# Shaping a nanobody against an IPExxxVDY family protein

The target, an IPExxxVDY family protein from Flavobacteriales or possibly one domain of it: MVTHTLNLDSSTLDQDVLCVTTVLPSYLFVFELNRLLGLSLVRSKEDLRFENTVDSFAVYEYDCEVMQQSWRVVENHVISTAPSAQVGMFDQTEQRRFLFPSLSQTDLLVSVNGVTNSLVKRIQSIRRVMSCSLLPKNYGKIKEKLTF

The starting nanobody: EVQLQASGGGLVQAGGSLRLSCAASGRTSGINIMAWFRQAPGKEREFVTAIGLYVGGASYTDSVKGRFTISRDNAKNTVYLEMNSLKPEDTAVYYCATDTYVRRRNVRELEAYAYWGQGTQVTVSS

Modelled complex:
């Protein structure tokens, strides 16, 4: 599928990243964001993955050219079932795999330009969201990997 | 109910500057966006600029880009419009607008906004 390229007046948007802890599945969290904030986040055709890994993580995206906003919501973990070298399905191992292991308490990452305290509070108010906090500035490499 | 109070208008000479304010009161939780529109005598009300209140990003009509800057003070529920290098064609009544109901609409259209202030007159003399 051909992805539309939006014309953003700024050549570079300075993305902030929110770390969200929630029991909600990613698709329900995204539904709540869309409803509360008037966004049109949709599941990206391509999951996020890093080099040399088979794990892939769901991405939801929404770009608004008129308001110069670029939103991404990314799963930070998946359950991976590794086949056993032994015979049969009885030796399967389930492991939680993280996109960013240094953020092991984070379920979802929200990337968007120009986060305000009002947004943090609004996300914190969503039922079954346990926490929402801004990623510290010294995690610049994580911010770079979420810019796409 | 949201009430908007626009202020800061006045008479200035071409090349001058003004700062407009739009203060929101009432049920302001959930305000998502604030915008400025303007209406010159005998003309339709037109979009000037809008700013999101949860995230960064602003939109400007082409004729004001580089001269006008919208900003916000969320603690005061107020947005400001800094107007520099004013021209006689900027003469209009300036209206601020907002919506507490989230809508999937073009923010440059009048229909995107349910709440409107009474306006403040800006007059730019040559």
């Amino acid at each position: 599928m051909v992805t539309h390229t939006l014309n953003l007046d700024s050549s570079t948007l300075d993305q902030d990243v929110l770390c969200v802890t929630t029991v909600l599945p990613s698709y329900l969290f995204v539904f709540e964001l869309n409803r509360l904030l008037g966004l049109s986040l949709v599941r990206s055709k391509e999951d996020l993955r890093f080099e040399n890994t088979v794990d892939s993580f769901a991405v939801y995206e929404y770009d608004c050219e008129v308001m110069q906003q670029s939103w991404r919501v990314v799963e930070n973990h998946v359950i991976s079932t590794a086949p056993s070298a032994q015979v049969g399905m009885f030796d399967q191992t389930e492991q939680r795999r993280f996109l960013f292991p240094s953020l092991s308490q984070t379920d979802l990452l929200v990337s968007v330009n120009g986060v305000t305290n009002s947004l943090v509070k609004r996300i914190q108010s969503i039922r079954r969201v346990m926490s929402c906090s801004l990623l510290p500035k010294n995690y610049g490499k994580i911010k770079e990997k979420l810019t796409f | 109910e949201v009430q908007l109070q626009a202020s800061g208008g006045g008479l200035v000479q071409a090349g001058g500057s003004l700062r407009l304010s739009c203060a929101a009161s009432g049920r302001t939780s959930g305000i998502n966006i604030m915008a400025w529109f303007r209406q010159a005598p005998g003309k339709e009300r037109e979009f000037v600029t809008a700013i999101g209140l949860y995230v960064g990003g602003a939109s400007y009509t082409d004729s004001v880009k580089g001269r006008f800057t919208i900003s916000r003070d969320n603690a005061k529920n107020t947005v400001y419009l800094e107007m520099n290098s004013l021209k006689p064609e900027d003469t209009a009544v300036y209206y601020c607008a907002t919506d507490t109901y989230v809508r999937r609409r073009n923010v440059r259209e009048l229909e995107a906004y349910a709440y409107w202030g009474q306006g403040t007159q800006v007059t730019v003399s040559s």

The site on the target includes helical residues Leu36, Leu37, Val66, Met67, Ser118, Leu119 and Arg122, strand residues Gln68, Gln69, Trp71, Val112 and Asn113, and loops around Gly38 and Gly114 to Thr116. Numbering runs sequentially along each chain, without an antibody scheme.

All structures and outcomes here are computed, not measured, with each effect judged by comparing modelled interfaces. Each candidate is built from and compared with the working design, the best one so far.

## CDR2 and the target surface around Asn113 and Thr116

Problem: The starting nanobody has no reliable pose, so its contacts are unknown. What happens with tyrosine in place of its Gly57, in CDR2, and asparagine in place of Arg103, in CDR3?

Solution: Predicted binding is reduced, and the start remains the working design. The candidate also lacks a reliable pose, so no contacts explain the result.

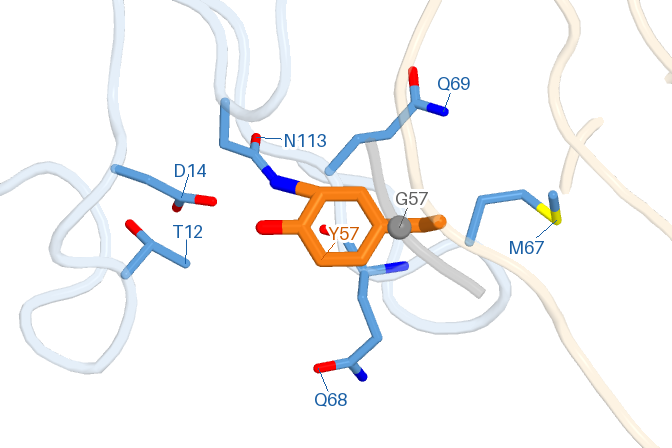
Tyrosine in place of Gly57 near target Met67, Gln69 and Asn113, with the old side chain gray, the new one orange and target residues blue. Only one of the repeated predictions is pictured each time, with dashes for its possible hydrogen bonds; some don't hold up in repeat predictions, and the text doesn't count them.

Problem: Still without known contacts, what about serine in place of both Gly52 and Gly56 in CDR2?

Solution: The pair is predicted to improve binding greatly, and this becomes the working design. In the pose that emerges, Ser52 hydrogen-bonds to target Gln69, while Ser56 rests against target Asn113 and pairs its backbone with those of Asn113 and Gly114. Replacing flexible glycines may steady the loop, though neither serine is tested alone.

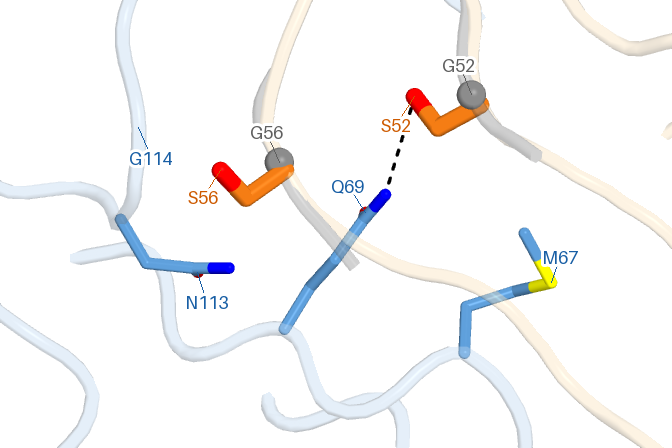
Serines in place of Gly52 and Gly56, with target Met67, Gln69, Asn113 and Gly114.

Problem: Binder Ser52 bonds to target Gln69, Gly57 grazes target Met67, Gln69 and Asn113, and Arg103 has no lasting contact. What follows from asparagine in place of Ser52, serine in place of Gly57 and lysine in place of Arg103?

Solution: Predicted affinity is far lower, and the candidate is dropped. The model cannot place it with confidence. CDR2 may be short of room here, but the three effects cannot be separated.

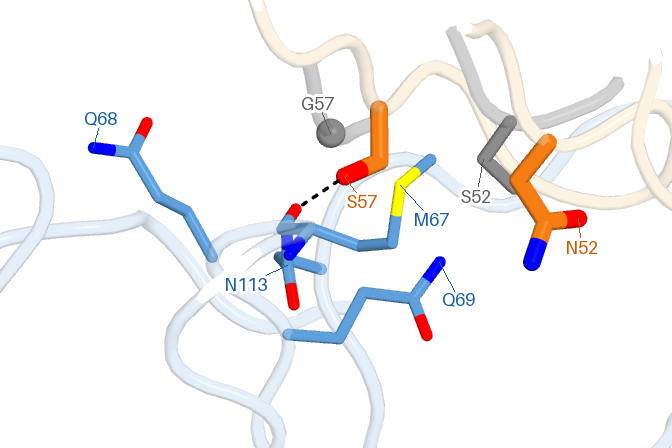
Asparagine in place of Ser52 and serine in place of Gly57, with target Met67, Gln69 and Asn113.

Problem: Binder Tyr54 lies against target Leu37, Ser118, Leu119 and Arg122, hydrogen-bonding to Arg122 and, through its backbone, to Thr116. Binder Ala50 brushes target Met67. How does threonine in place of Tyr54 fare, with methionine in place of Ala50?

Solution: By the model, this candidate is much less likely to bind, and it is set aside. No dependable pose remains. Threonine may cover the target leucines poorly, or methionine may crowd target Met67.

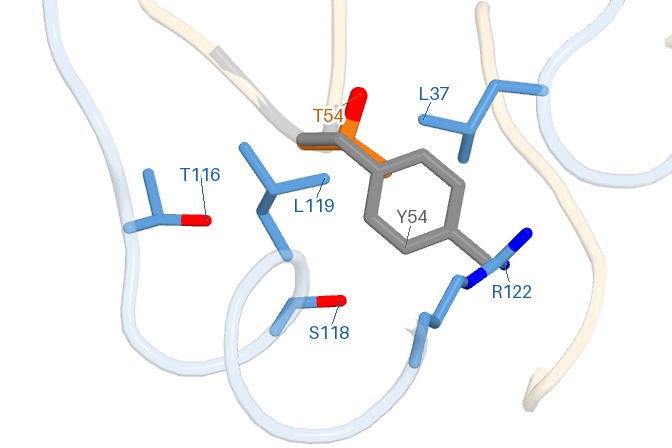
Threonine in place of Tyr54, with target Leu37, Thr116, Leu119 and Arg122.

Problem: Binder Ser56 pairs with the backbone of target Asn113 and Gly114, and Ala50 just reaches target Met67. What does histidine in place of Ser56 do, again with methionine in place of Ala50?

Solution: Predicted binding is sharply reduced, so the working design stands. The pose is again uncertain. Methionine is common to this loss and the previous one, which makes it suspect, but histidine could also disturb the backbone pairing.

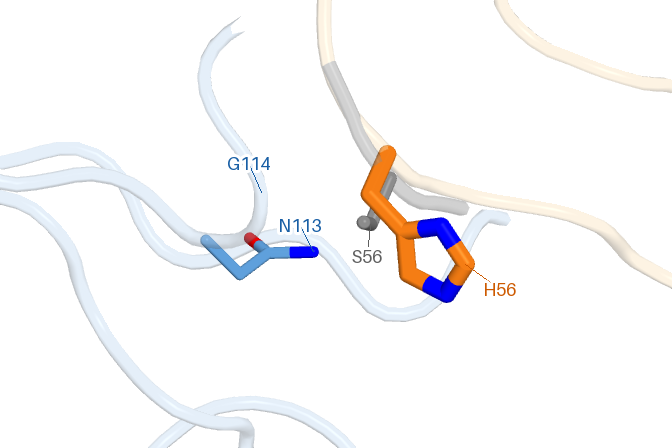
Histidine in place of Ser56, overlaid on the earlier design's pose, with target Asn113 and Gly114.

Problem: Binder Gly30, in CDR1, skims target Arg122, while Ser56 holds target Asn113 and Gly114. What comes of alanine in place of Gly30 and isoleucine in place of Ser56?

Solution: These replacements are predicted to impair binding and are not kept. Ile56 retains a hydrogen bond to each target partner, but loses the backbone pairing with Asn113 and leans on Gly114 instead. A branched side chain probably fits less well than serine.

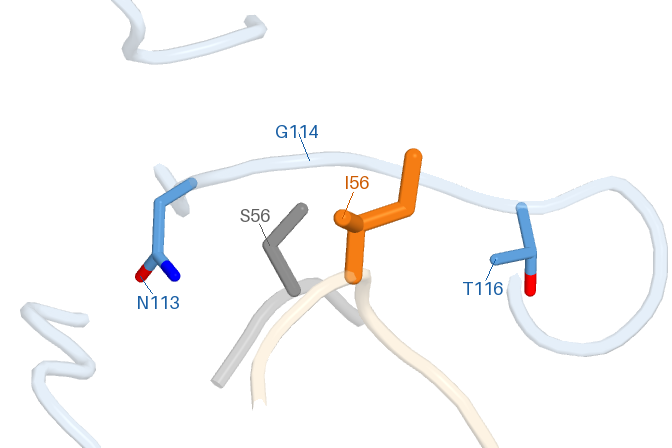
Isoleucine in place of Ser56, with target Asn113, Gly114 and Thr116.

## CDR1, CDR2 and the surface around target Leu37 and Leu119

Problem: Binder Tyr54 covers target Leu37, Ser118, Leu119 and Arg122, and Arg108 rests on target Val66. What is the effect of serine in place of both Tyr54 and Arg108?

Solution: Predicted affinity is much lower, and neither is retained. Ser54 keeps its backbone bonds to target Thr116 but packs only against Leu119, and Ser108 has no stable contact. Binder Gly30 gains a bond to target Arg122 and Tyr101 meets target Gly38, apparently too little to offset the lost packing.

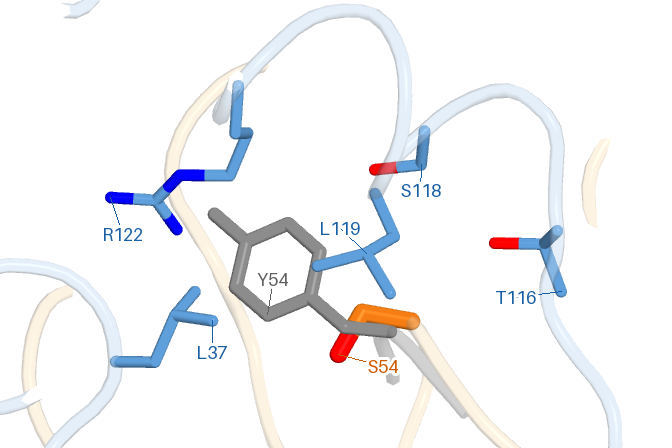
Serine in place of Tyr54, with target Leu37, Thr116, Leu119 and Arg122.

Problem: Binder Tyr54 spans that same patch, while Ala58 lightly touches target Val66 and Met67. What about isoleucine in place of Tyr54 and threonine in place of Ala58?

Solution: Predicted binding is improved, and both enter the working design. Ile54 sits against target Leu37 and Leu119 and keeps the Thr116 bonds, while Thr58 makes only glancing contacts. The hydrogen bonds from position 54 to target Arg122 and from Ser52 to target Gln69 disappear. A compact hydrophobic fit may matter more than those bonds, although threonine could contribute.

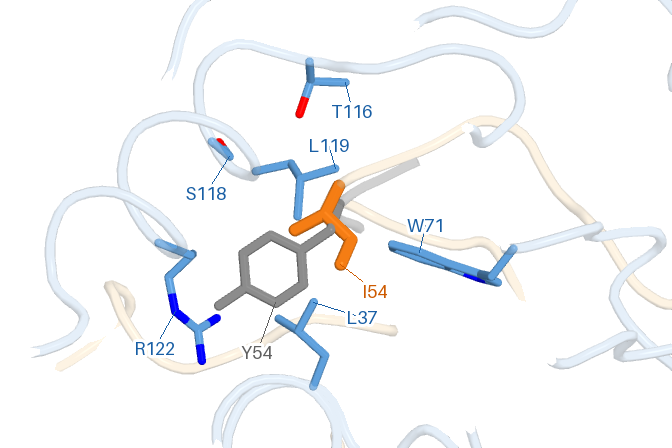
Isoleucine in place of Tyr54, with target Leu37, Trp71, Thr116 and Leu119.

Problem: Binder Asn32 hydrogen-bonds to target Arg122 and the Leu36 backbone, and lies against Leu37. Binder Ala50 now rests on target Met67, and Gly57 grazes target Met67, Gln69 and Asn113. What happens with leucine in place of Asn32, tryptophan in place of Ala50 and leucine in place of Gly57?

Solution: The trio is predicted to impair binding severely and is discarded. No trustworthy pose is found. Leucine cannot make asparagine's side-chain hydrogen bonds, and bulk at the other two positions may clash.

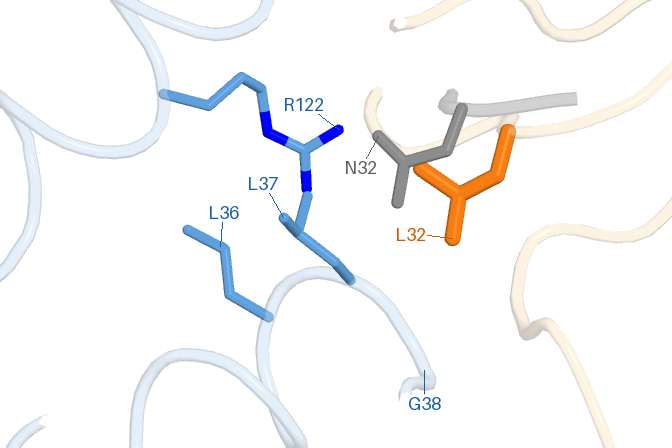
Leucine in place of Asn32, with target Leu36, Leu37, Gly38 and Arg122.

Problem: Binder Val55 nestles against target Gln69, Trp71 and Val112, and Arg108 against target Val66. How do proline in place of Val55 and asparagine in place of Arg108 fare?

Solution: The model makes this candidate far less likely to bind, so it is dropped. Its placement is unresolved. Proline may distort the stretch of CDR2 that pairs with the target backbone, and shortening residue 108 may cost packing.

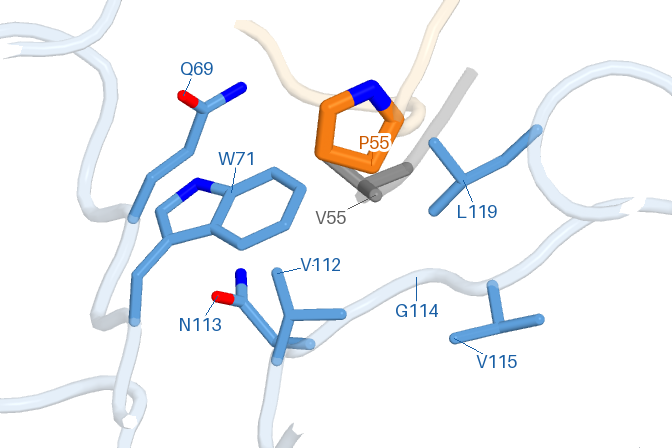
Proline in place of Val55, with target Gln69, Trp71 and Val112.

Problem: Binder Ile54 contacts target Leu37, Leu119 and Thr116, and Thr58 brushes target Val66, Met67 and Gln68. What follows from arginine in place of Ile54 and valine in place of Thr58?

Solution: Predicted binding is greatly reduced, and the working design stays. The candidate has no settled pose. A charged side chain probably suits the target leucines poorly, though valine may share the blame.

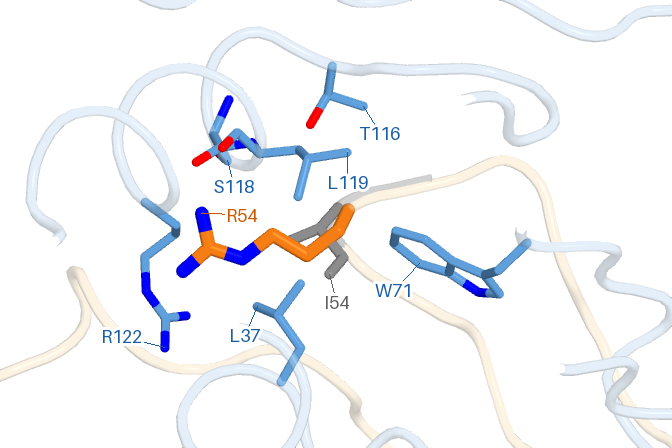
Arginine in place of Ile54, overlaid on the earlier design's pose, with target Leu37, Thr116 and Leu119.

## The flanks: target Met67, Arg122 and Gly38

Problem: Binder Gly30 skims target Arg122, and Val107 lies against target Met67. What do tryptophan in place of Gly30 and leucine in place of Val107 do?

Solution: Predicted affinity is lower, and neither is carried forward. Trp30 reaches target Leu36, the backbones of binder Trp30 and Ile31 bond to target Arg122, and Leu107 still meets target Met67. These contacts do not explain the decline.

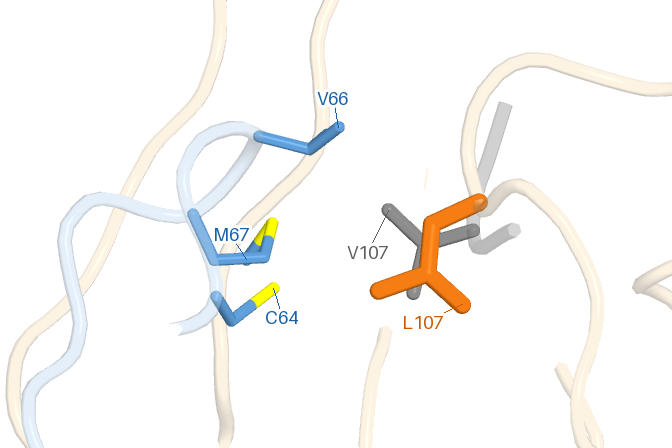
Leucine in place of Val107, with target Cys64, Val66 and Met67.

Problem: Binder Gly30 grazes target Arg122, Ser52 grazes target Met67 and Gln69, and Ser56 bonds to target Gln69, Asn113 and Gly114. What about alanine in place of Gly30, tyrosine in place of Ser52 and aspartate in place of Ser56?

Solution: Together they are predicted to impair binding heavily, and none is kept. Tyr52 presses on target Met67 and Gln69, and binder Ile31 gains a bond to target Arg122. However, Asp56 loses its hold on target Asn113, and Asn32 its bond to target Leu36. As with isoleucine at 56, weaker pairing with Asn113 is a plausible cause.

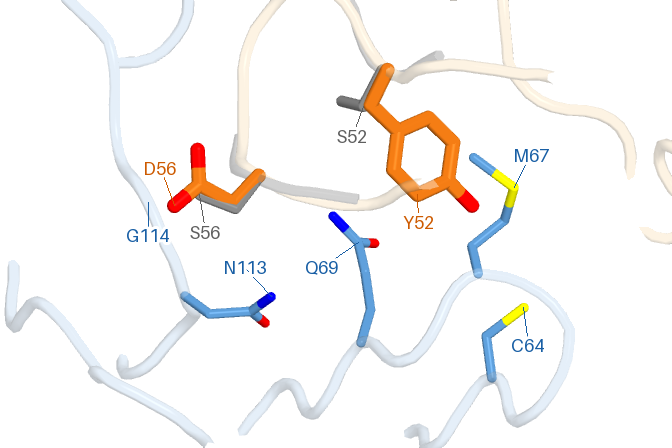
Tyrosine in place of Ser52 and aspartate in place of Ser56, with target Met67, Gln69, Asn113 and Gly114.

Problem: Binder Ser29 lightly touches target Arg122, as Leu53 does target Thr116 and Ser118, and Thr58 target Val66 to Gln68. What comes of threonine in place of Ser29, histidine in place of Leu53 and valine in place of Thr58?

Solution: This candidate is less likely to bind, by the model, and is set aside. Thr29 has no persistent contact, while His53 and Val58 keep the same faint ones. Such small shifts offer no clear reason.

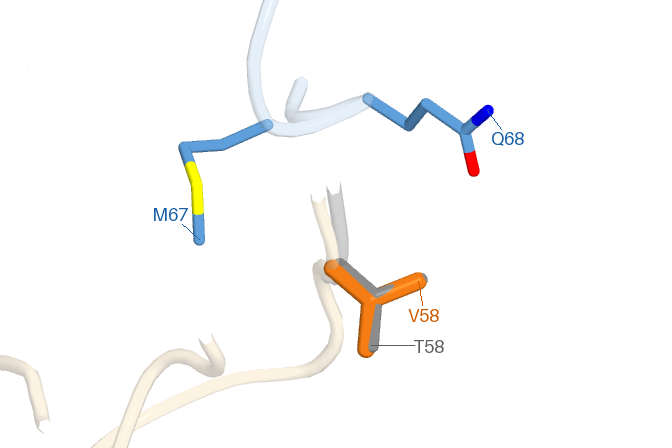
Valine in place of Thr58, with target Met67 and Gln68.

Problem: Binder Gly30 brushes target Arg122, Val102 brushes target Gly38, and Arg103 has no lasting contact. What happens with serine in place of Gly30 and glycine in place of both Val102 and Arg103?

Solution: Predicted affinity is higher, and all three join the working design. Gly102 forms a backbone-to-backbone hydrogen bond with target Gly38, which Gly103 also grazes. Ser30 only skims target Arg122, and binder Ile33 loses its packing against target Met67. The glycines may let CDR3 approach the target loop, though no replacement is isolated.

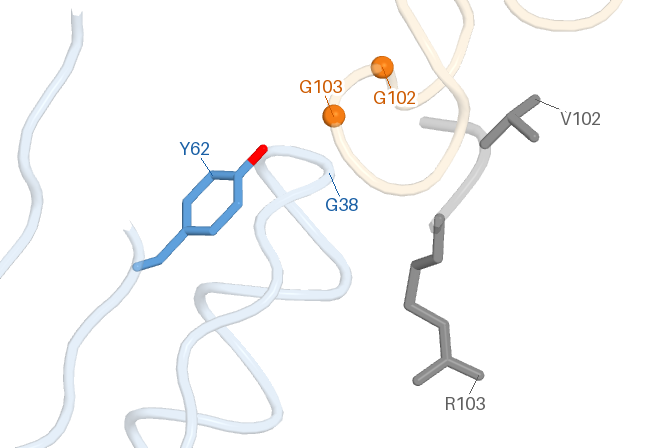
Glycines in place of Val102 and Arg103, with the earlier binder overlaid on the new pose beside target Gly38 and Tyr62.

## The whole interface

The best design overall carries Ser30, Ser52, Ile54, Ser56, Thr58, Gly102 and Gly103. Its modelled interface is confident, and its predicted binding is greatly improved over the start.

Its sequence: EVQLQASGGGLVQAGGSLRLSCAASGRTSSINIMAWFRQAPGKEREFVTAISLIVSGTSYTDSVKGRFTISRDNAKNTVYLEMNSLKPEDTAVYYCATDTYGGRRNVRELEAYAYWGQGTQVTVSS

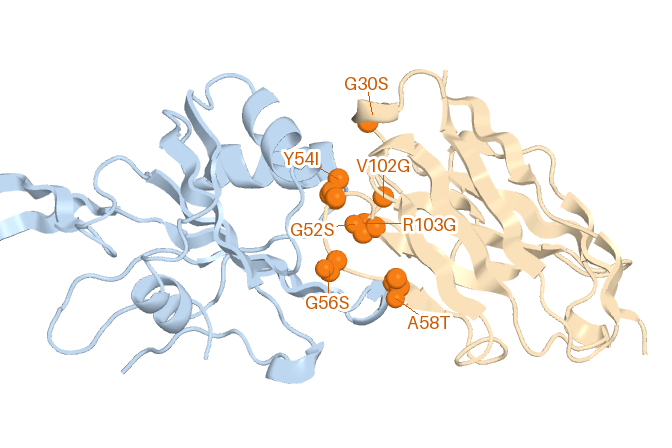
The final complex, with the target pale blue, the binder pale orange and side chains that differ from the start as orange spheres.

The predictions favor a CDR2 whose backbone pairs with target Asn113, Gly114 and Thr116. Serines at binder positions 52 and 56 support that arrangement best among the residues tried. Position 54 appears to need a sizeable hydrophobic side chain, such as isoleucine, against target Leu37 and Leu119, while binder Val55 covers target Gln69, Trp71 and Val112.

Around this core, the favored design uses polar Asn32 to bond with target Leu36 and Arg122, and the Ser29 backbone also reaches that arginine. Binder Tyr101 covers target Leu36, and flexible Gly102 pairs with target Gly38. Binder Ser59 and Arg108 meet target Val66, and Val107 meets target Met67.

The predictions disfavor candidates with small polar or charged residues at binder position 54, proline at 55, larger side chains at 50, 52, 56 or 57, or the loss of Asn32 or Arg108. Because the replacements come in groups, each of these preferences remains an inference.